Improving a designed minibinder against IcmH/DotU, one mutant at a time

The target is the type IVB secretion system protein IcmH/DotU from *Burkholderia multivorans*, possibly one domain of it.

Target sequence: MAPPEAFEQRLIQVKAASNPLLEASRVLLRAQADMPEKFASKNAVASLRALLEQEVRTFEKLCEQANIRRDHMIGALYCLCTALDETATQTAWGKAGSAGIAWIKGGLATTFHGDLAGGDKVYLLIGRLLEDPHEHRDLLEVIYRTLSLGFEGRYRGGADGT

Starting binder sequence, 81 residues: MSKEEIRRPFFDYMDKFLEVVDEFSKKRGDSEEDRMLTHFKARRLLIEGFMSMASPEGKKFLEEQLRKVDREEEEFLRRNR

Predicted structure:
């Protein structure tokens, strides 16, 4: 089995990419695209969760060491984690079983975004980015990639019955 | 936000967002089907965003916009298999 790519090699790739933020995001985007529909056991779901949490930490380190703007890193992380959580809830294991319940209770977006003052929803972020699309082009491209992979940002307002 | 307060920023932001999304789709070389499916997802995302800030009257306007997206998507899929 080939060893995992070393952090330093990934950092070189990120710094050399035309969109470094997108390159840093690539493993999380792949996870969105290739999310397994079924698992044999909830231990496999927990293993996937642990791998994704480690990848979020790696993403943060890559962005920091590649000198990617902090606001772009935070925005990308929020969008990626939200897209992964949504994808997980749409799988068979996410809809049923105790493993799916455990994921929903402690979603990736809550885990990593909850460390930030004031939660911004993806749409509020988009509105700010669109005031200067050229300045924020790298982050807009990450958001576009989550949409192309199936992120829907599902509407929930009517469910509250207000 | 009332219907009147939502209407202009909604269409302004929608136009800007769709222009950016279309540009990235062309850069990536998406098929027409993939481009249009992403286009409809982008519209739903912004409609959902405005929904969270809307008064009941504003939500009615946004629900009409959502139904329009649904009809357009159905027509696209029916017409182009």
């Amino acid at each position: 089995m080939a060893p995992p790519e070393a952090f330093e090699q990934r950092l070189i790739q990120v710094k050399a990419a035309s969109n470094p933020l997108l390159e840093a995001s690539r493993v999380l985007l792949r996870a969105q695209a290739d999310m397994p529909e079924k698992f044999a056991s909830k231990n496999a779901v927990a293993s996937l969760r642990a791998l994704l949490e480690q990848e979020v930490r790696t993403f943060e380190k890559l962005c920091e060491q590649a000198n990617i703007r902090r606001d772009h890193m935070i925005g990308a992380l929020y969008c990626l984690c939200t897209a992964l959580d949504e994808t997980a809830t749409q799988t068979a294991w996410g809809k049923a079983g105790s493993a799916g319940i455990a994921w929903i209770k402690g979603g990736l977006a809550t885990t990593f975004h909850g460390d930030l003052a004031g939660g911004d929803k993806v749409y509020l972020l988009i509105g700010r980015l669109l005031e200067d699309p050229h300045e924020h082009r790298d982050l807009l491209e990450v958001i576009y990639r989550t949409l192309s992979l199936g992120f829907e940002g599902r509407y929930r307002g009517g469910a509250d019955g207000t | 936000m009332s219907k009147e307060e939502i209407r202009r920023p909604f269409f302004d932001y929608m136009d800007k967002f769709l222009e950016v999304v279309d540009e990235f789709s062309k850069k990536r070389g998406d098929s027409e089907e993939d481009r249009m499916l992403t286009h409809f997802k982008a519209r739903r995302l912004l409609i959902e965003g405005f929904m969270s800030m809307a008064s009941p009257e504003g939500k009615k306007f946004l629900e009409e916009q959502l139904r329009k997206v649904d009809r357009e998507e159905e027509e696209f899929l029916r017409r182009n298999r």

Every structure and every binding outcome described here is computed; none of it comes from an experiment.

Mutant 1. The edit is Gly49Leu, in helix 2 of the binder. Gly49 has only slight contact with the target's Tyr123. The interaction between the target and the Gly49Leu variant is predicted to suffer, so the running best remains the starting design. In the model, Leu49 reaches the target's Ile126, but the binder shifts in its seat. Binder Val20 gains contact with target Pro133, while binder Phe17 loses Ile126 and binder Lys41 loses Gly150. A likely reason is size: leucine is much bulkier than glycine, and making room for it may cost contacts elsewhere.

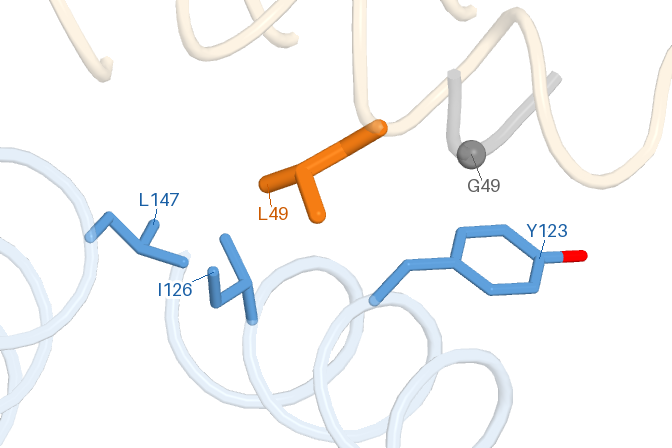
Close-up of Gly49Leu, with the old side chain in gray, the new one in orange and target residues Tyr123, Ile126 and Leu147 in blue. Here and below, any dashes link polar atoms that lie close in one sampled model; the text follows the consensus of the predictions, so the two can differ.

Mutant 2. The edit is Lys41Pro, also in helix 2. Lys41 lies against the target's Leu147 and Gly150. Against the target, the Lys41Pro form is predicted to perform worse than the running best, which is kept unchanged. Pro41 only grazes target Leu147 and Phe151. Nearby, binder Leu37 picks up Phe151, but binder Phe17 loses its contact with Ile126. Proline fits poorly in the middle of a helix, so the edit probably disturbs helix 2 as well as removing a long, charged side chain.

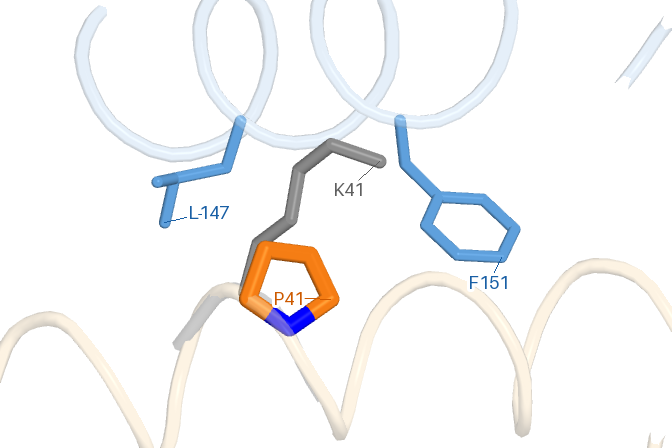
Close-up of Lys41Pro, with the old binder laid onto the new pose and target residues Leu147 and Phe151 drawn.

Mutant 3. Two edits come together near the end of helix 1: Ser25Ala + Arg28Gln. Ser25 has a marginal contact with the target's Tyr144. Arg28 does more: it hydrogen-bonds to target Tyr144 and Ser148 and rests against Tyr144 and Arg145, although its positive charge sits close to that of Arg145. From what the model says, Ser25Ala + Arg28Gln likely has no effect on binding, and neither edit is carried forward. Ala25 now sits against Tyr144. Gln28 keeps its contact with Tyr144 and Arg145 and hydrogen-bonds to Arg145. Binder Lys27 gains contact with target Glu141, while binder Lys41 loses Leu147. Glutamine is neutral but still polar, which may be why the exchange comes out even.

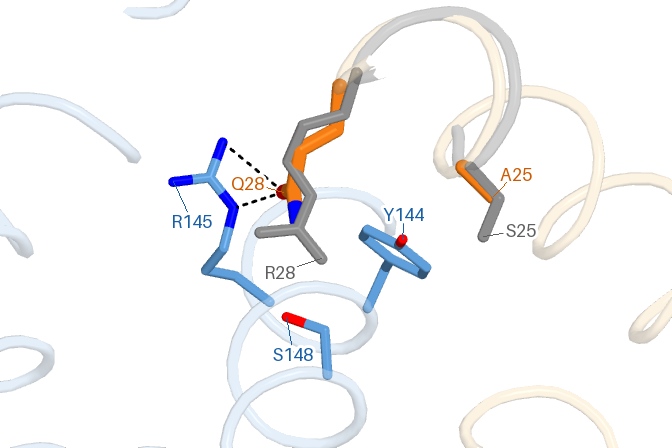
Close-up of Ser25Ala + Arg28Gln, with target residues Tyr144, Arg145 and Ser148 drawn.

Mutant 4. The edits are Phe17Val + Lys41Gln, one in each of the two helices that face the target. Phe17 is buried against the target's Ile126, Leu130 and Leu147, and Lys41 touches Leu147 and Gly150. The Phe17Val + Lys41Gln variant is thought to leave this binder far less able to bind the target, and the running best does not change. The model does not settle on a reliable placement for this mutant, so no new contacts can be described. Valine is smaller than phenylalanine and would fill less of a greasy surface, but the two edits cannot be separated here.

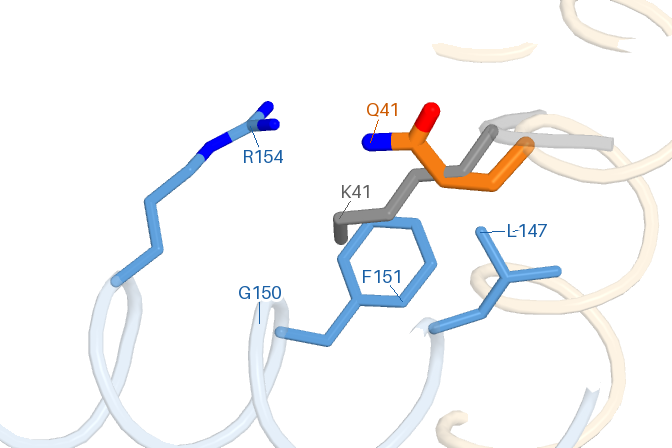
Close-up of the Lys41Gln position, with target residues Leu147, Gly150, Phe151 and Arg154 drawn.

Mutant 5. The edit is Arg44Lys, in helix 2. Arg44 makes no lasting contact with the target. The interaction between the target and the Arg44Lys variant is predicted to benefit, and Lys44 joins the running best. Lys44 makes no lasting contact either. The binder does shift, and its Ser52 now hydrogen-bonds to the backbone of target Asp120. Both side chains carry a positive charge, and the contacts do not really explain the gain.

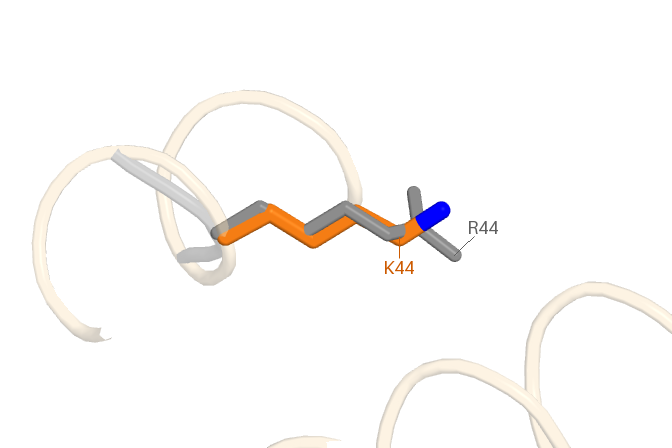
Close-up of Arg44Lys, with the old binder laid onto the new pose; no target residue lies close enough to be drawn.

Mutant 6. The edit is Phe24Arg, in helix 1. Phe24 lies against four target residues: Arg137, Leu140, Glu141 and Tyr144. Against the target, the Phe24Arg form is predicted to perform far worse than the running best, which stands. The model places the binder differently, with Arg24 forming a salt bridge to target Glu152. The likely trouble is that a charged side chain cannot replace an aromatic one against Leu140 and Tyr144, and that it would bring positive charge towards Arg137.

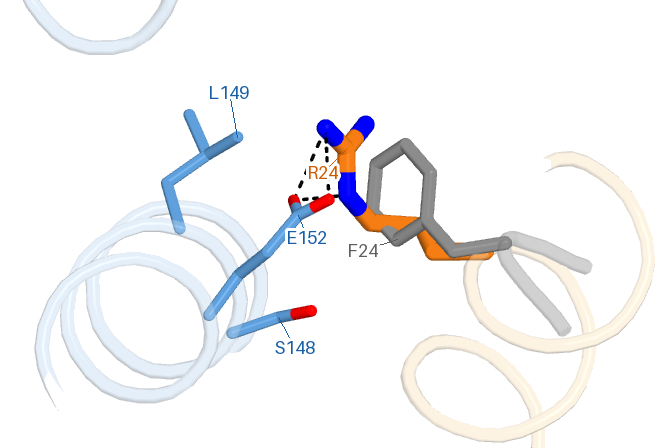
Close-up of Phe24Arg, with the old binder laid onto the new pose and target residues Ser148, Leu149 and Glu152 drawn.

Mutant 7. The edit is Glu23Gln, in helix 1. Glu23 forms a salt bridge with the target's Arg137. From what the model says, Glu23Gln likely diminishes binding by a wide margin, and Glu23 is retained. Gln23 keeps only a faint contact with Arg137, and binder Leu45 loses its contact with target Leu147. Glutamine is nearly the same size as glutamate but has no charge, so the loss probably reflects the missing attraction to Arg137.

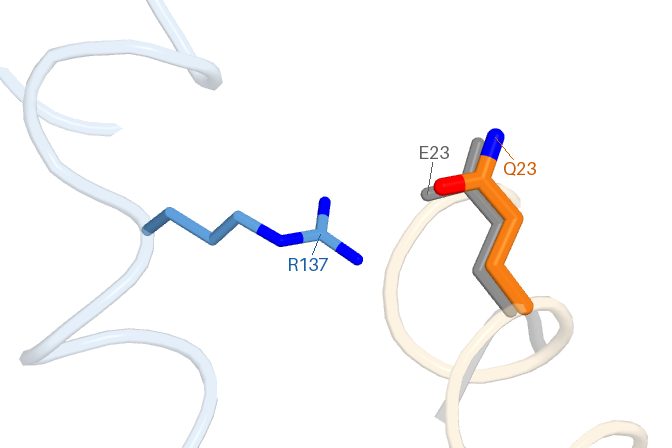
Close-up of Glu23Gln, with target residue Arg137 drawn.

Mutant 8. The edit is Glu23Arg, at the same helix 1 position, where Glu23 still pairs with the target's Arg137. The Glu23Arg variant is thought to leave this binder far less able to bind the target, so the running best again keeps Glu23. The model gives no trustworthy placement, and no contacts can be assigned to Arg23. Reversing the charge would set arginine against arginine, and that repulsion is the likely reason.

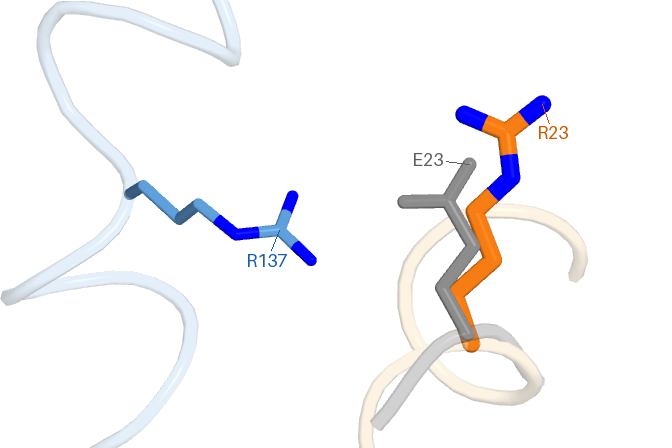
Close-up of Glu23Arg, with the variant laid onto the earlier design's pose and target residue Arg137 drawn.

Mutant 9. The edit is Glu48Asn, in helix 2. Glu48 has only a weak contact with the target's Gly119. The interaction between the target and the Glu48Asn variant is predicted to benefit, and Asn48 is carried forward alongside Lys44. The side chain of Asn48 hydrogen-bonds to the backbone of target Glu152 and also touches Gly153. Asparagine is polar but uncharged, so it can probably sit near the acidic Glu152 without the repulsion a glutamate would bring.

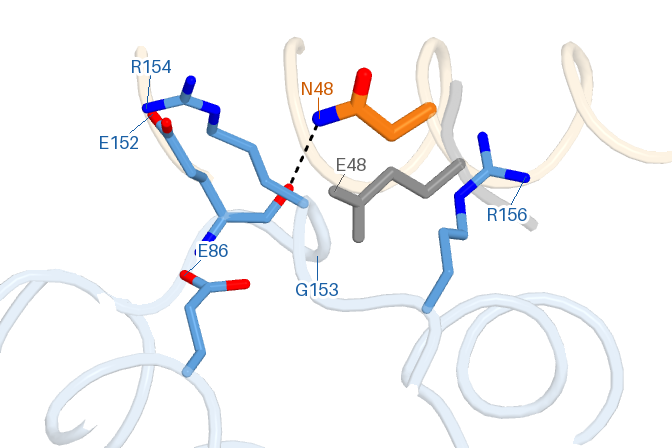
Close-up of Glu48Asn, with target residues Glu86, Glu152, Gly153, Arg154 and Arg156 drawn.

Mutant 10. The edits are Phe17Val + Lys44Leu. In the running best, Phe17 still rests on the target's Ile126, Leu130 and Leu147, and Lys44 now both touches Glu152 and forms a salt bridge with it. Against the target, the Phe17Val + Lys44Leu form is predicted to perform on a par with the running best, and neither edit is kept. Val17 has only light contact with Ile126 and Leu130, Leu44 touches Glu152 without a salt bridge, and binder Val20 loses target Leu140. These losses would suggest a weaker binder, so the contacts do not explain the even result.

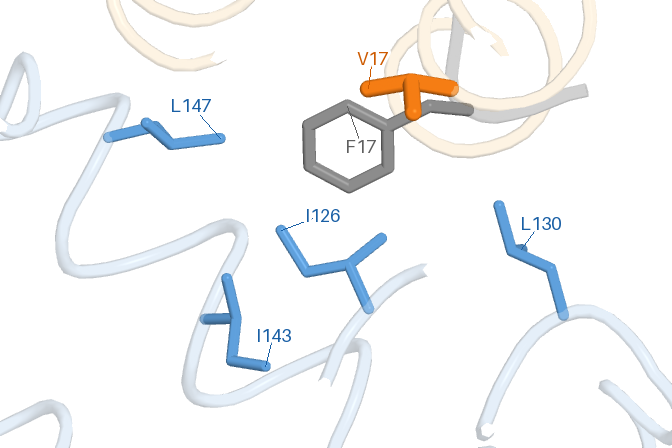
Close-up of the Phe17Val position, with target residues Ile126, Leu130, Ile143 and Leu147 drawn.

Mutant 11. The edits are Lys41Asn + Leu45Phe, one helical turn apart in helix 2. Lys41 touches the target's Leu147 and Gly150 and forms a salt bridge with Glu152. Leu45 lies against target Val122, Ile126, Leu147, Phe151 and Glu152, and its backbone hydrogen-bonds to the backbone of Glu152. From what the model says, Lys41Asn + Leu45Phe likely enhances binding, and both edits enter the running best. Asn41 gives up the salt bridge, but its side chain hydrogen-bonds to the backbone of Leu147 while still touching Leu147 and Gly150. Phe45 keeps all of leucine's contacts and adds Ile143. Binder Met1 gains target Tyr123, and binder Ser52 loses Asp120. Phenylalanine's larger greasy surface may help, though the pair hides each edit's share.

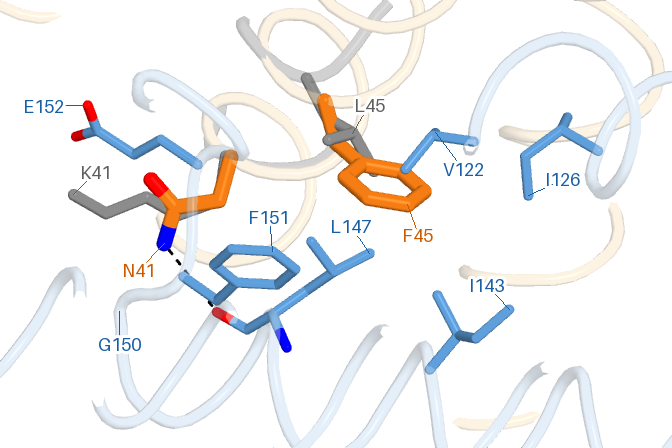
Close-up of Lys41Asn + Leu45Phe, with target residues Val122, Ile126, Ile143, Leu147, Gly150, Phe151 and Glu152 drawn.

Mutant 12. The edit is Leu46Gly, in helix 2. Leu46 rests on the target's Ile126. The Leu46Gly variant is thought to leave this binder less able to bind the target, and Leu46 stays in the running best. Gly46 has no lasting contact. Binder Tyr13 gains Ile126, Val20 gains Leu130, and the backbone of Asn48 hydrogen-bonds to target Arg156. In exchange, binder Met1 loses Tyr123, Asn41 loses Leu147 and Phe45 loses Ile143. Glycine has no side chain to cover Ile126, which is the likely cost.

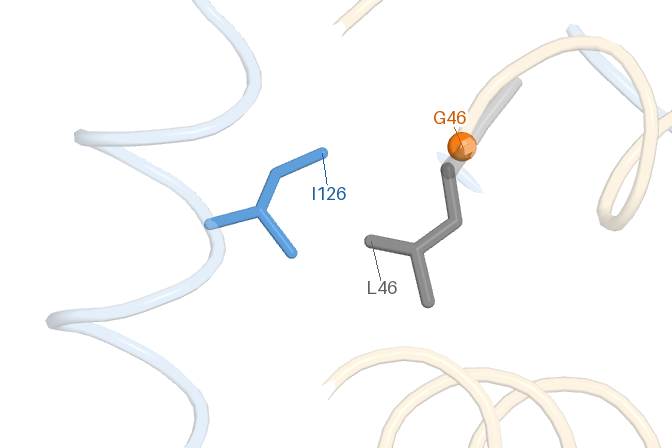
Close-up of Leu46Gly, with target residue Ile126 drawn.

Mutant 13. The edits are Ala42Ile + Asn48Thr, both in helix 2. Ala42 has a slight contact with the target's Leu147. Asn48 hydrogen-bonds to the backbone of target Glu152 and lies against Gly153 and Arg154. The interaction between the target and the Ala42Ile + Asn48Thr variant is predicted to suffer, and the running best holds. Ile42 does settle against Leu147, but Thr48 makes no lasting contact. Binder Tyr13 gains Ile126 and hydrogen-bonds to the backbones of target Tyr123 and Gly127, while contacts from binder Met1 to Tyr123 and from Thr38 and Asn41 to Leu147 disappear. The lost hydrogen bond at position 48 may matter, but the pair does not isolate it.

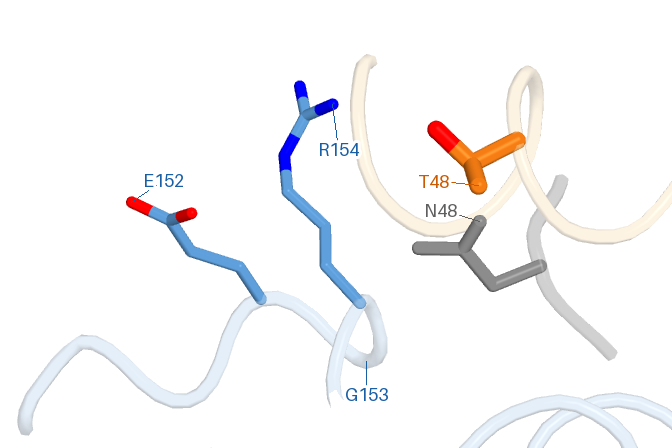
Close-up of the Asn48Thr position, with target residues Glu152, Gly153 and Arg154 drawn.

Mutant 14. The edits are Arg28Gly + Asn48Asp, in helices 1 and 2. Arg28 hydrogen-bonds to the target's Tyr144 and Ser148 and rests on Tyr144 and Arg145. Asn48 holds the backbone of Glu152 and touches Gly153 and Arg154. Against the target, the Arg28Gly + Asn48Asp form is predicted to perform far worse than the running best, which is left as it was. Gly28 keeps a trace of contact with Arg145, and Asp48 hydrogen-bonds to Tyr123 instead. The changes elsewhere match those of the previous mutant. Glycine cannot replace arginine's hydrogen bonds, and aspartate brings negative charge near Glu152; either or both could be responsible.

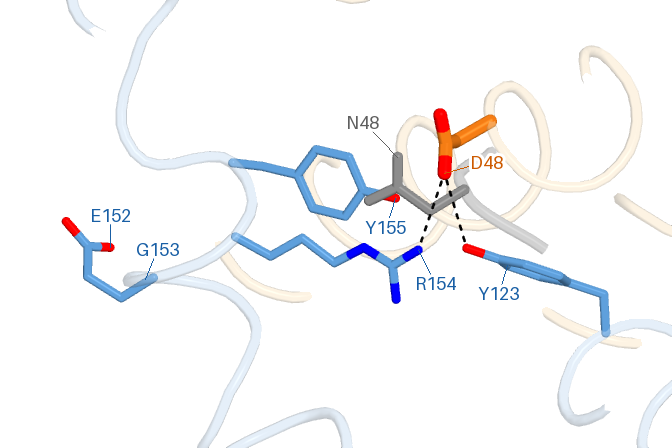
Close-up of the Asn48Asp position, with target residues Tyr123, Glu152, Gly153, Arg154 and Tyr155 drawn.

Mutant 15. The edits are Thr38Lys + Phe45Leu, in helix 2. Thr38 lies against the target's Tyr144, Leu147 and Ser148. Phe45 covers target Val122, Ile126, Ile143, Leu147, Phe151 and Glu152, with a backbone-to-backbone hydrogen bond to Glu152. From what the model says, Thr38Lys + Phe45Leu likely diminishes binding severely, and neither edit is adopted. The binder shifts. Lys38 keeps a slight contact with Tyr144, while Leu45 moves to Tyr144, Leu147, Ser148 and Phe151, and its backbone hydrogen-bonds to Tyr123. Binder Val20 and Glu23 gain Arg137, and Glu23 hydrogen-bonds to target His134, but binder Met1 loses Tyr123, Phe17 loses Leu147 and Phe24 loses Arg137. Less greasy surface at position 45 may contribute, though Lys38 could be equally to blame.

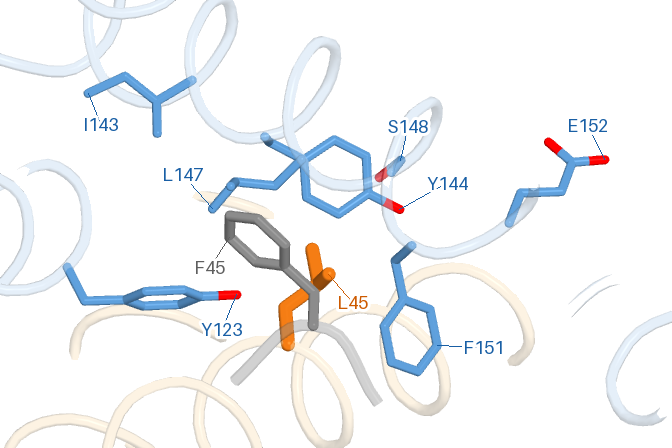
Close-up of the Phe45Leu position, with target residues Tyr123, Ile143, Tyr144, Leu147, Ser148, Phe151 and Glu152 drawn.

Mutant 16. The edit is Glu23Asp, in helix 1, where Glu23 forms its salt bridge with the target's Arg137. The Glu23Asp variant is thought to leave this binder just as able to bind the target, and the running best keeps Glu23. Asp23 has no lasting contact, and the salt bridge between binder Lys27 and target Glu141 is lost too. The contacts alone would suggest a penalty. Aspartate does keep the negative charge, and that may be enough near Arg137.

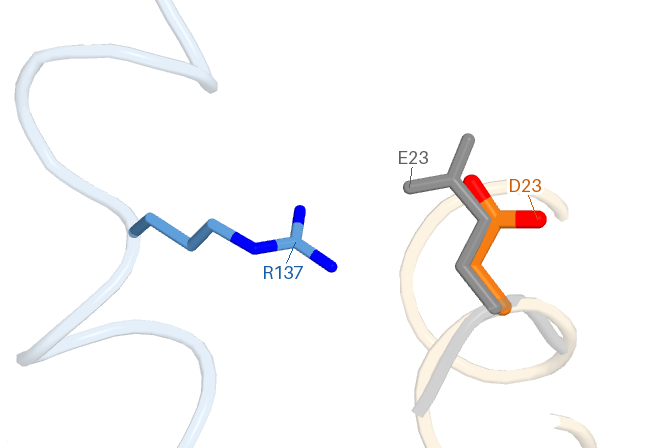
Close-up of Glu23Asp, with target residue Arg137 drawn.

Mutant 17. The edit is Lys44Arg, in helix 2. Lys44 touches the target's Glu152 and forms a salt bridge with it. The interaction between the target and the Lys44Arg variant is predicted to be unaffected, and Lys44 stays. Arg44 still touches Glu152 but without the salt bridge, and it lies near the like charge of target Arg154. Binder Lys27 again loses its salt bridge with Glu141. The positive charge is kept, which may be why little changes.

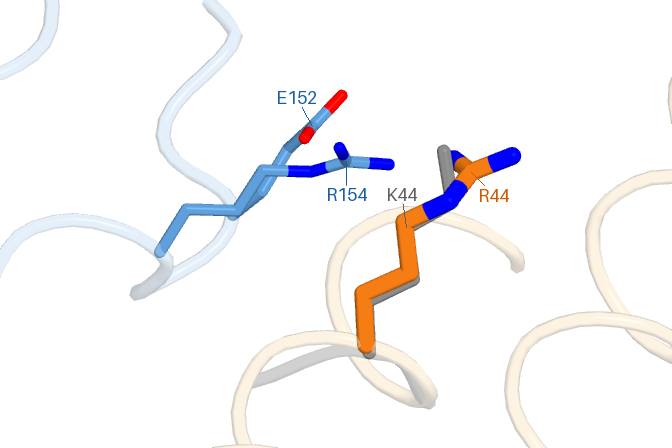
Close-up of Lys44Arg, with target residues Glu152 and Arg154 drawn.

Mutant 18. The edit is Asn48Ser, in helix 2. Asn48 hydrogen-bonds to the backbone of the target's Glu152 and lies against Gly153 and Arg154. Against the target, the Asn48Ser form is predicted to perform on a par with the running best, and Asn48 is retained. Ser48 has only faint contacts with Gly119, Gly153 and Tyr155. The lost hydrogen bond does not show up as a penalty; serine, like asparagine, is small, polar and uncharged, which may be what this spot tolerates.

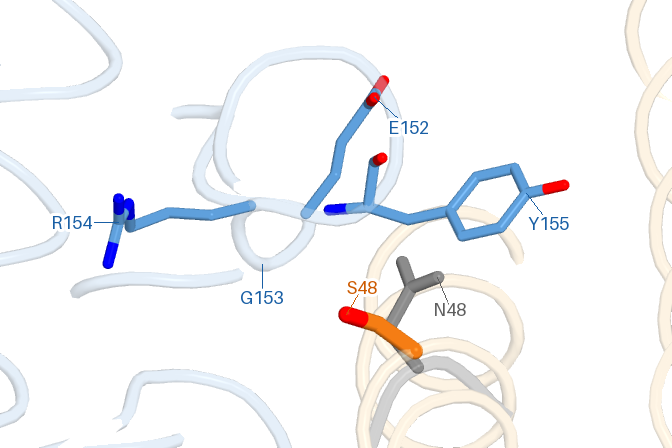
Close-up of Asn48Ser, with target residues Glu152, Gly153, Arg154 and Tyr155 drawn.

The overall best is therefore the starting design with Lys41Asn + Arg44Lys + Leu45Phe + Glu48Asn, and it is predicted to bind far better than the start.

Final binder sequence: MSKEEIRRPFFDYMDKFLEVVDEFSKKRGDSEEDRMLTHFNARKFLINGFMSMASPEGKKFLEEQLRKVDREEEEFLRRNR

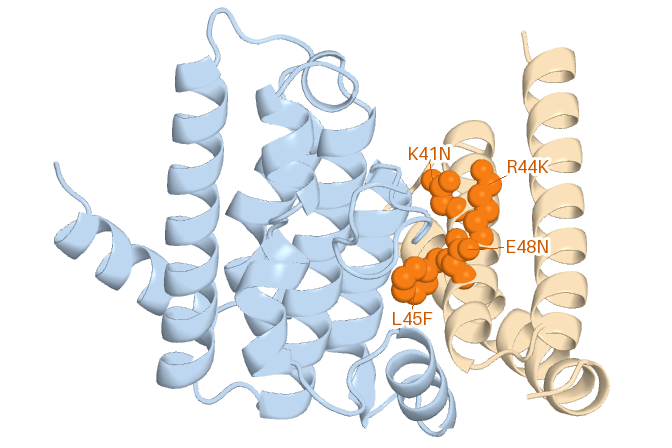
The whole final complex, with the target in pale blue, the binder in pale orange and the side chains that differ from the start as orange spheres.

What this target wants from a binder, as far as the predictions go, is a greasy core framed by well-matched charges. In the core, they favor an aromatic side chain at binder position 24, against target Leu140 and Tyr144, and warn strongly against arginine there. They favor leucine over glycine at position 46, against Ile126. Phenylalanine at position 45 looks better than leucine, but it was only ever exchanged alongside another edit. Position 17 is less clear: valine appears in one pair that fails badly and in another that breaks even.

Around that core, the predictions favor a negative charge at position 23, facing target Arg137. Glutamate and aspartate both serve, while neutral glutamine and positive arginine are heavily penalized. Position 44, near Glu152, is forgiving: lysine helped at first, yet arginine later does equally well, as does leucine when paired with Phe17Val. At position 48, small, uncharged polar residues are favored, with asparagine and serine level. Threonine and aspartate appear only in losing pairs, so the case against them is weaker.

At position 41, asparagine does well beside Phe45, proline is best avoided, and glutamine is unresolved. Position 28 seems to want a side chain that can hydrogen-bond near Tyr144 and Arg145: glutamine holds level beside Ala25, while glycine falls far behind beside Asp48. Position 49 is better left as glycine than filled with leucine. Overall, the predictions favor keeping the greasy contacts covered, matching charge to charge, and not adding bulk or helix-breaking residues to helix 2.